The binder covered a stretch of β-sheet where an exposed phenylalanine and several small side chains lay among acidic residues. This surface belonged to the FDX-ACB domain of the phenylalanine--tRNA ligase beta subunit from Nitrobacter winogradskyi. All structures and binding changes described here were computed, and none was measured at the bench.

Target sequence: PAFQPVSRDFAFIVDRTVKAADIVRAAQNVDRKLVSGVTVFDIYEGKGIDADKKSVAIAVRLQPRDRTFTDQEIEAVAGKIVAEVAKRTGGSLR

Starting minibinder, 93 residues: SLTVEEKVRLHGKDLVESHEKYGVDLPVDNPAAVAEILVRKVLHREYPGVTEEQKQIIISKNQNAVKGVGAFSEETMEEYVKLLAEIIEEELL

Most of the starting contacts came from the binder's helix 2. Its I37, R40 and H44 gathered around target F41, while its K41 and R45 formed salt bridges with target D42. Another acidic residue on the target, D9, paired with binder R40 and with K55 from helix 3. Each variant was built on, and compared with, the best design so far, called the parent.

The first variant combined H44→I and R45→N in helix 2, and predicted binding was much weaker. Isoleucine kept the histidine's contact with target F41 but traded target D42 for A11. Asparagine made hydrogen bonds to target D42 and R94, replacing the arginine's salt bridge and its contact with target Y44. The binder also shifted, and its I37 came away from target T39 and F41. The new hydrogen bonds apparently could not offset these losses.

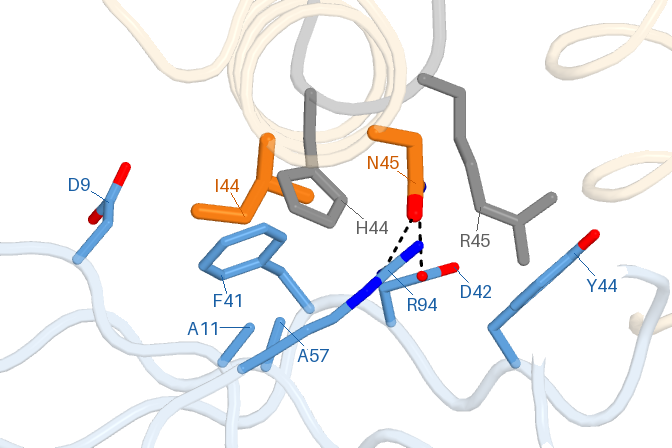
H44→I and R45→N, with old side chains in gray, new ones in orange, and target residues including A11, F41, D42, Y44 and R94 in blue. The close-ups each come from a single predicted structure, whose polar contacts are dashed; the text follows the consensus of the predictions, so the two can differ.

With L26→I, in a binder loop, predicted affinity rose. Neither side chain stayed in contact with the target, but binder H44 now reached target A57. Isoleucine branches closer to the backbone than leucine and may have adjusted how the loop supported helix 2. This variant became the parent.

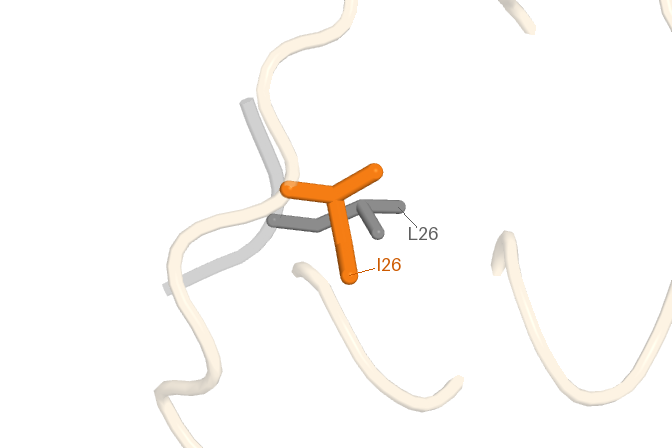
L26→I in a binder loop, with no target residue close enough to draw.

D14→S in helix 1, together with L83→I in helix 4, was predicted to weaken binding. Serine removed a negative charge near target D42, which might have seemed helpful, while position 83 made no lasting target contact. However, binder H44 lost touch with target A57, and binder R45 no longer nestled against target D42. Either mutation could have been responsible.

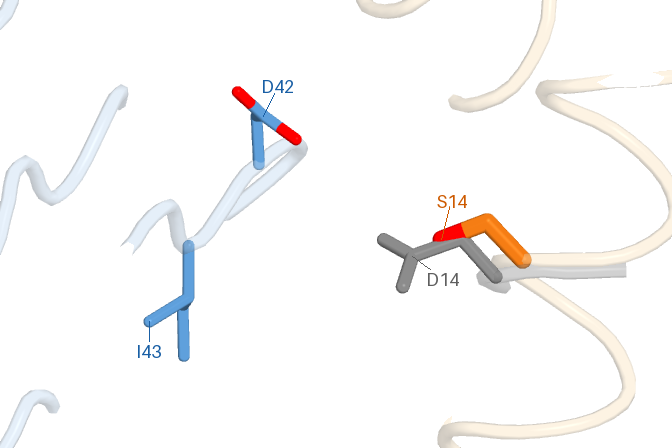
D14→S near target D42 and I43.

Pairing D14→R in helix 1 with E52→Q in helix 3 made the modelled interaction far weaker. The two original carboxylates had sat near target D42 and D9, respectively. Arginine found no steady partner, and glutamine hydrogen-bonded to the backbone of target S7, a residue the glutamate had leaned against. The contacts did not explain the drop, since two possible repulsions had been removed.

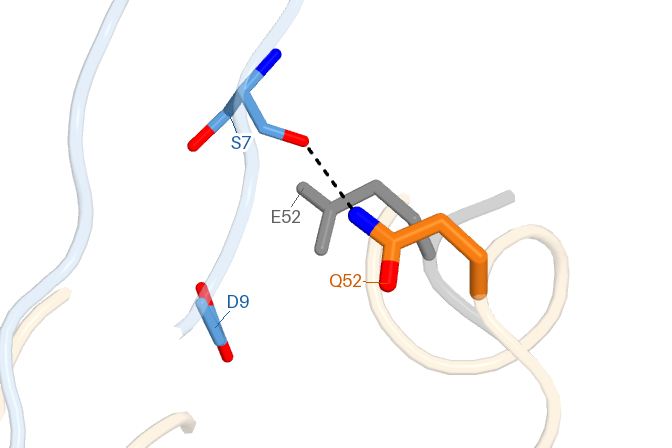
E52→Q beside target S7 and D9.

Predicted affinity fell with E5→L in helix 1. Neither residue engaged the target, and no contact changed to account for the result. One possibility is that the glutamate helped the binder's own fold, since negative charge often suits the start of a helix.

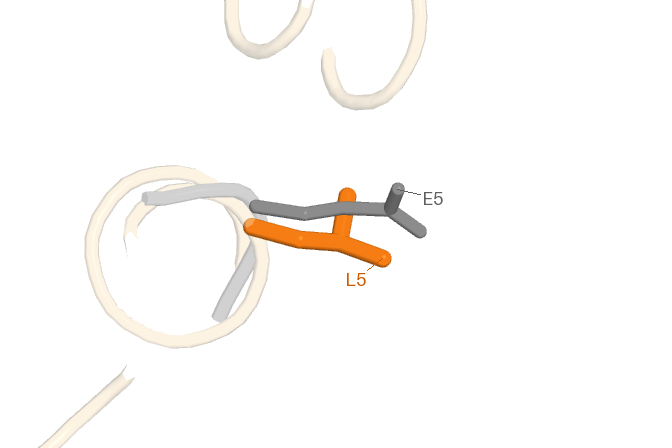
E5→L in helix 1, with no target residue in view.

N64→A in helix 3 was predicted to destabilize the complex slightly. The position had no persistent target contact with either the amide or the methyl group. Binder R40 gained some packing against target D9, which offered no clear reason for the small decline.

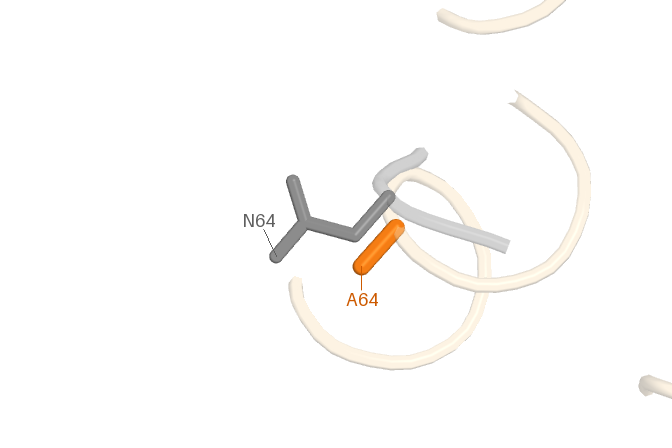
N64→A in helix 3, with no target residue nearby.

When H44→E in helix 2 was combined with E52→K in helix 3, predicted affinity fell sharply. The histidine had rested against target F41, D42 and A57; glutamate kept only F41 among these and formed a salt bridge with target R94. Lysine merely grazed target S7 and R8. Binder V24 picked up target V40, but binder R40 lost its hydrogen bond to target S7. A carboxylate may be poorly suited to the neighborhood of target D42, although this pair could not isolate that effect.

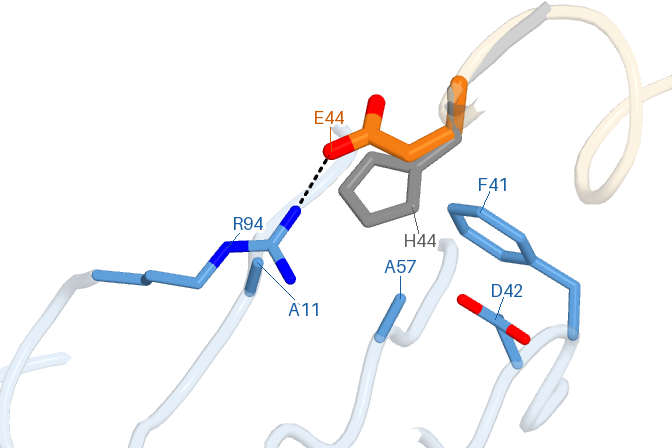
H44→E among target A11, F41, D42, A57 and R94.

V8→A in helix 1 left predicted binding essentially unchanged, and the parent was kept. Neither side chain held on to the target. Binder R40 again lost its hydrogen bond to target S7, and binder R45 lost its packing against target D42, suggesting that neither detail was decisive alone.

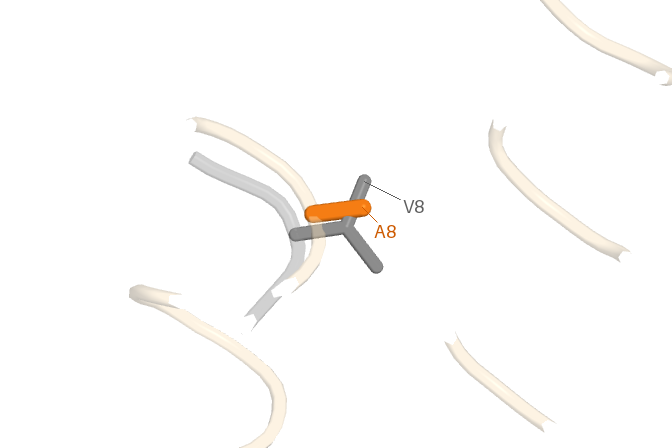
V8→A in helix 1, with no target residue close enough to show.

Two charge reversals, E17→K in helix 1 and E90→K in helix 4, were predicted to strengthen binding. Neither position touched the target consistently, though binder V24 settled against target V40. Making the binder less negative may have eased its approach to an acidic surface, because charges act beyond the range of direct contact. The share due to each mutation was unknown, and both passed into the new parent.

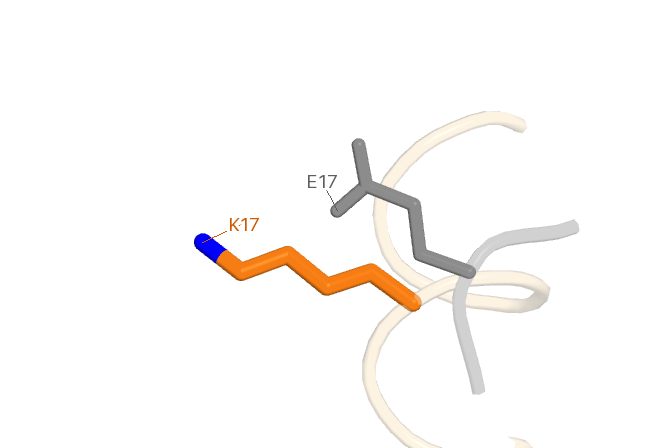
E17→K in helix 1, with no target residue in view.

The modelled interaction became much weaker with I37→K in helix 2. Isoleucine had lain against target T39 and F41, and with lysine the binder could no longer be placed reliably on the target. The likely cost was putting a charged group, which prefers water, where a compact hydrocarbon had covered an aromatic ring.

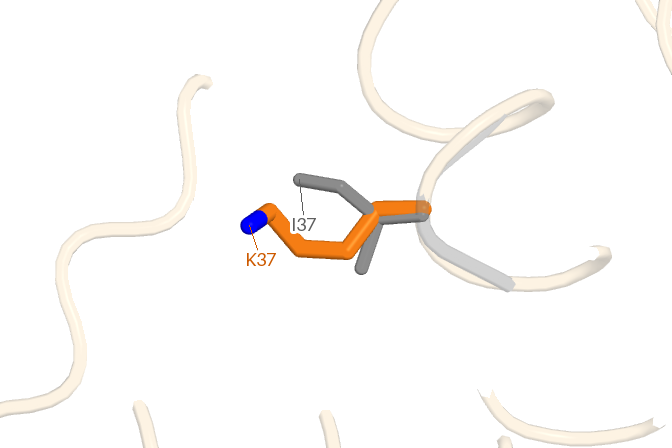
I37→K, with the old binder overlaid on the new pose and no target residue close enough to draw.

V24→L in the binder loop and R45→Y in helix 2 were together predicted to destabilize the complex greatly. Leucine added target D42 to the valine's contacts with target V40 and I43. Tyrosine hydrogen-bonded to target D42 but gave up the salt bridge and the contact with target Y44. The binder moved, gaining hydrogen bonds to the target's backbone while its I37 left target T39. The bulkier pair may have forced a poorer overall fit.

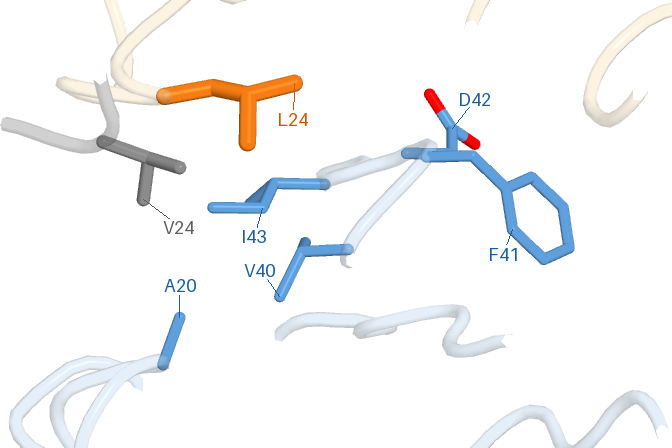
V24→L near target A20, V40, F41, D42 and I43.

K55→Y in helix 3 caused a steep fall in predicted affinity. Lysine had formed a salt bridge with target D9, and the tyrosine variant had no well-defined binding arrangement. A rigid, neutral ring was apparently a poor substitute for a flexible, positive side chain beside this aspartate.

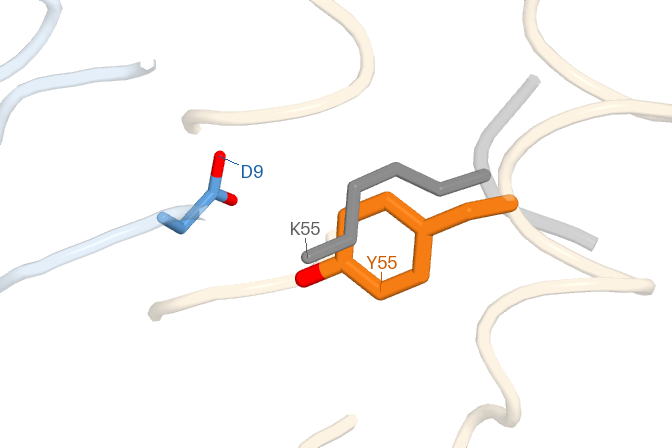
K55→Y and target D9.

With E52→Y, also in helix 3, predicted binding was probably weaker. Tyrosine preserved the contact with target S7, added a hydrogen bond to its backbone and removed the negative charge near target D9. These seemingly favorable changes left the result unexplained, and the mutation was not kept.

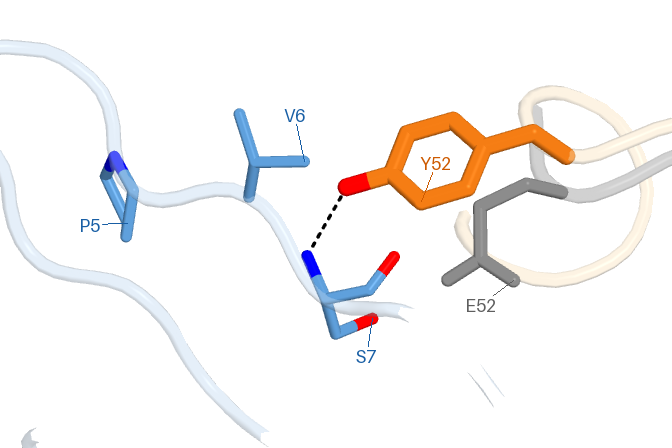
E52→Y alongside target P5, V6 and S7.

K55→R made little difference to predicted affinity. Arginine only brushed target D9, where lysine had made a salt bridge, and binder E52 drew away from target S7 and D9. Set beside the tyrosine result, this suggested that a flexible positive group mattered more than the exact salt bridge. The parent retained lysine.

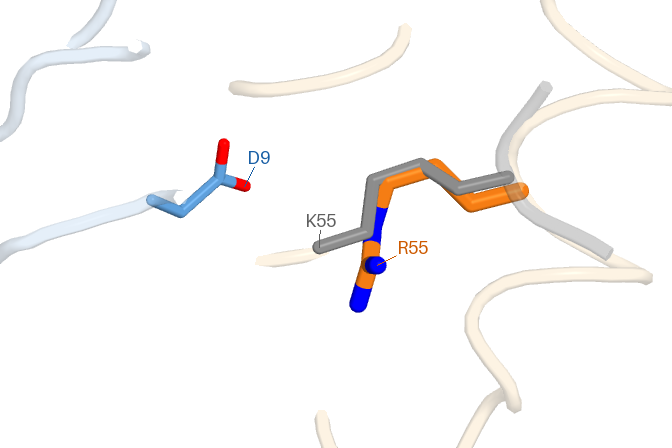
K55→R and target D9.

H11→L in helix 1, combined with the reversion K90→E in helix 4, left the modelled interaction about as strong as before. Neither site had a steady target partner, although binder V24 slipped from target V40 and I43, and binder E52 from target S7. This hinted that K90 was dispensable, but the leucine could have masked a loss. The parent stayed as it was.

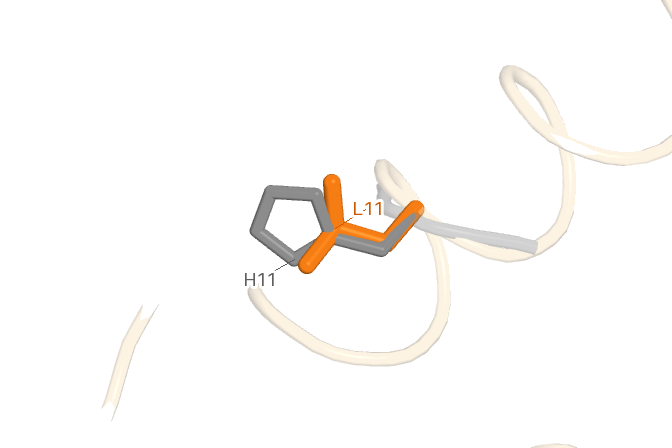
H11→L in helix 1, with no target residue nearby.

A variant carrying L38→F in helix 2 and E86→K in helix 4 probably lowered predicted affinity. Both positions lacked lasting target contacts, yet the interface rearranged. Binder Y22 and R45 gained hydrogen bonds to the backbone of target I43, while Y22 stopped leaning on target E45 and binder V24 left target V40 and I43. The larger ring may have disturbed the binder's internal packing; in any case, added positive charge did not guarantee a gain.

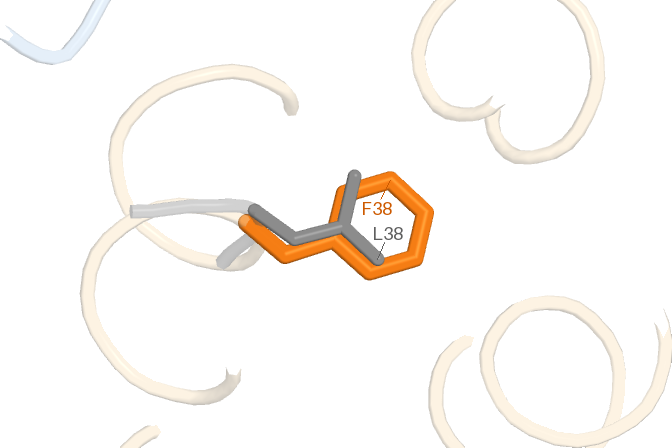
L38→F in helix 2, with no target residue close enough to show.

Predicted binding held roughly level with R45→H in helix 2. Histidine replaced the salt bridge to target D42 with a hydrogen bond and still lay against target D42 and Y44, while the contacts of binder Y22 and V24 changed much as in the preceding variant. Asparagine and tyrosine had both lost target Y44, so that contact may matter, though each had come with a second mutation. Arginine remained in the parent.

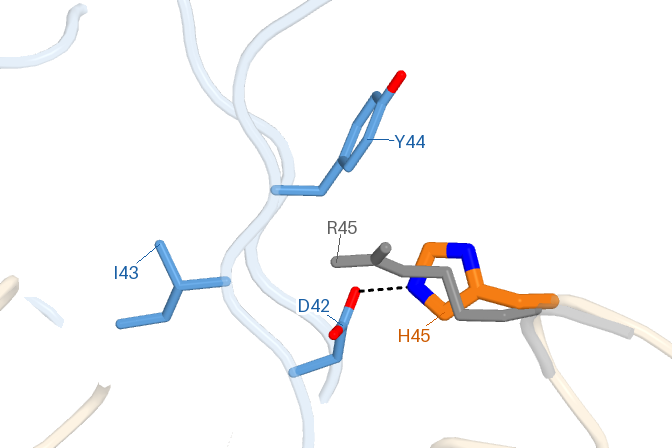
R45→H beside target D42, I43 and Y44.

H19→F in helix 1 was predicted to stabilize the complex. Histidine had only skimmed target V40, whereas phenylalanine lay along target V40, F41, D42 and I43. The larger, nonpolar ring probably covered this largely hydrophobic strand more fully, without burying nitrogens that need hydrogen-bond partners. The mutation was carried into the new parent.

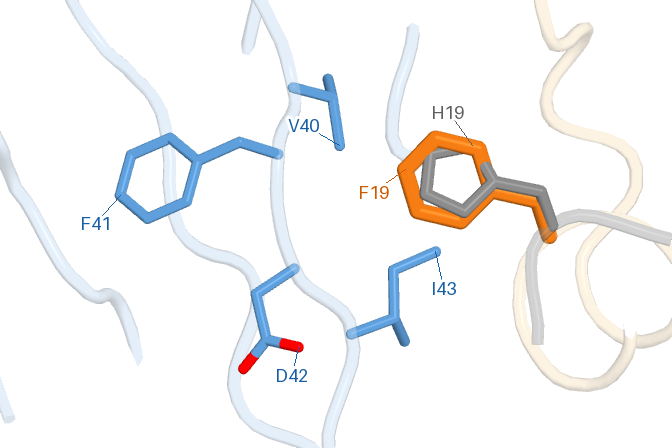
H19→F against target V40, F41, D42 and I43.

After I37→V in helix 2, predicted affinity was about the same. The shorter side chain lost target T39 but kept target F41, and binder R40 came near the similarly charged target R61. Together with the lysine result, this suggested that nonpolar cover for the target's ring was the main job of position 37. Isoleucine was retained.

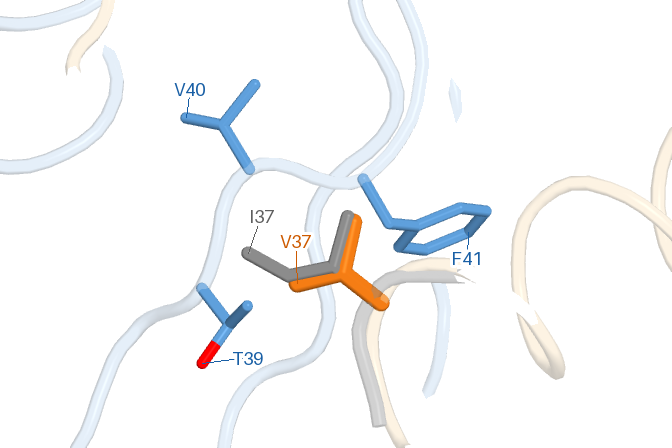
I37→V next to target T39, V40 and F41.

The best design overall carried E17→K, H19→F, L26→I and E90→K. Its predicted binding was far stronger than that of the starting design, and its interface was modelled with confidence.

Final sequence: SLTVEEKVRLHGKDLVKSFEKYGVDIPVDNPAAVAEILVRKVLHREYPGVTEEQKQIIISKNQNAVKGVGAFSEETMEEYVKLLAEIIEKELL

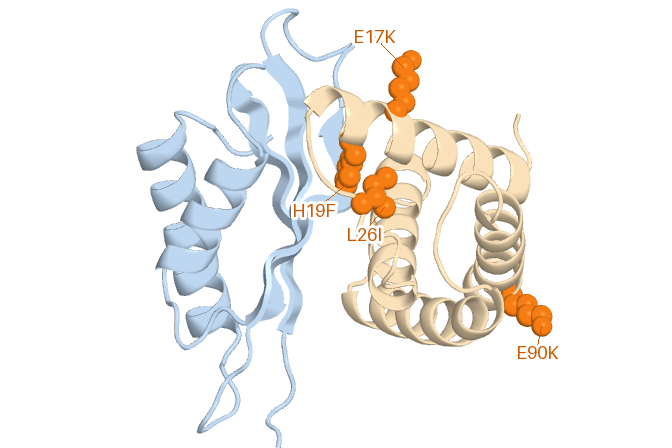
The final complex, with the target in pale blue, the binder in pale orange and the side chains that differ from the start as orange spheres.

Taken together, the predictions favored a binder that covered the target strand from T39 to I43 with nonpolar groups. In the final design, binder F19, I37, R40, K41 and H44 surrounded target F41, while binder Y22 and V24 extended the cover over target I43, and binder K21 and Y22 engaged target E45. Position 19 did better with a hydrophobic aromatic ring than with histidine, and position 37 accepted either branched aliphatic residue but not lysine.

Around this patch, the predictions favored positive or hydrogen-bonding partners for the target's aspartates: binder R40 and a lysine or arginine at 55 near target D9, and binder K41 and an arginine or histidine at 45 for target D42. Histidine remained the best-supported choice at binder position 44, although its replacements were tested only in pairs. Away from direct contact, binder I26 and the K17 and K90 pair were also preferred.

The predictions argued against tyrosine at binder position 55 and against helix 2 changes in combinations that shifted the binder on the sheet, even when new hydrogen bonds appeared. They also gave no support to replacing binder D14 or E52 simply because each sat near a like charge. On this target, fuller hydrophobic cover with the surrounding polar partners preserved was the more promising route to stronger predicted binding.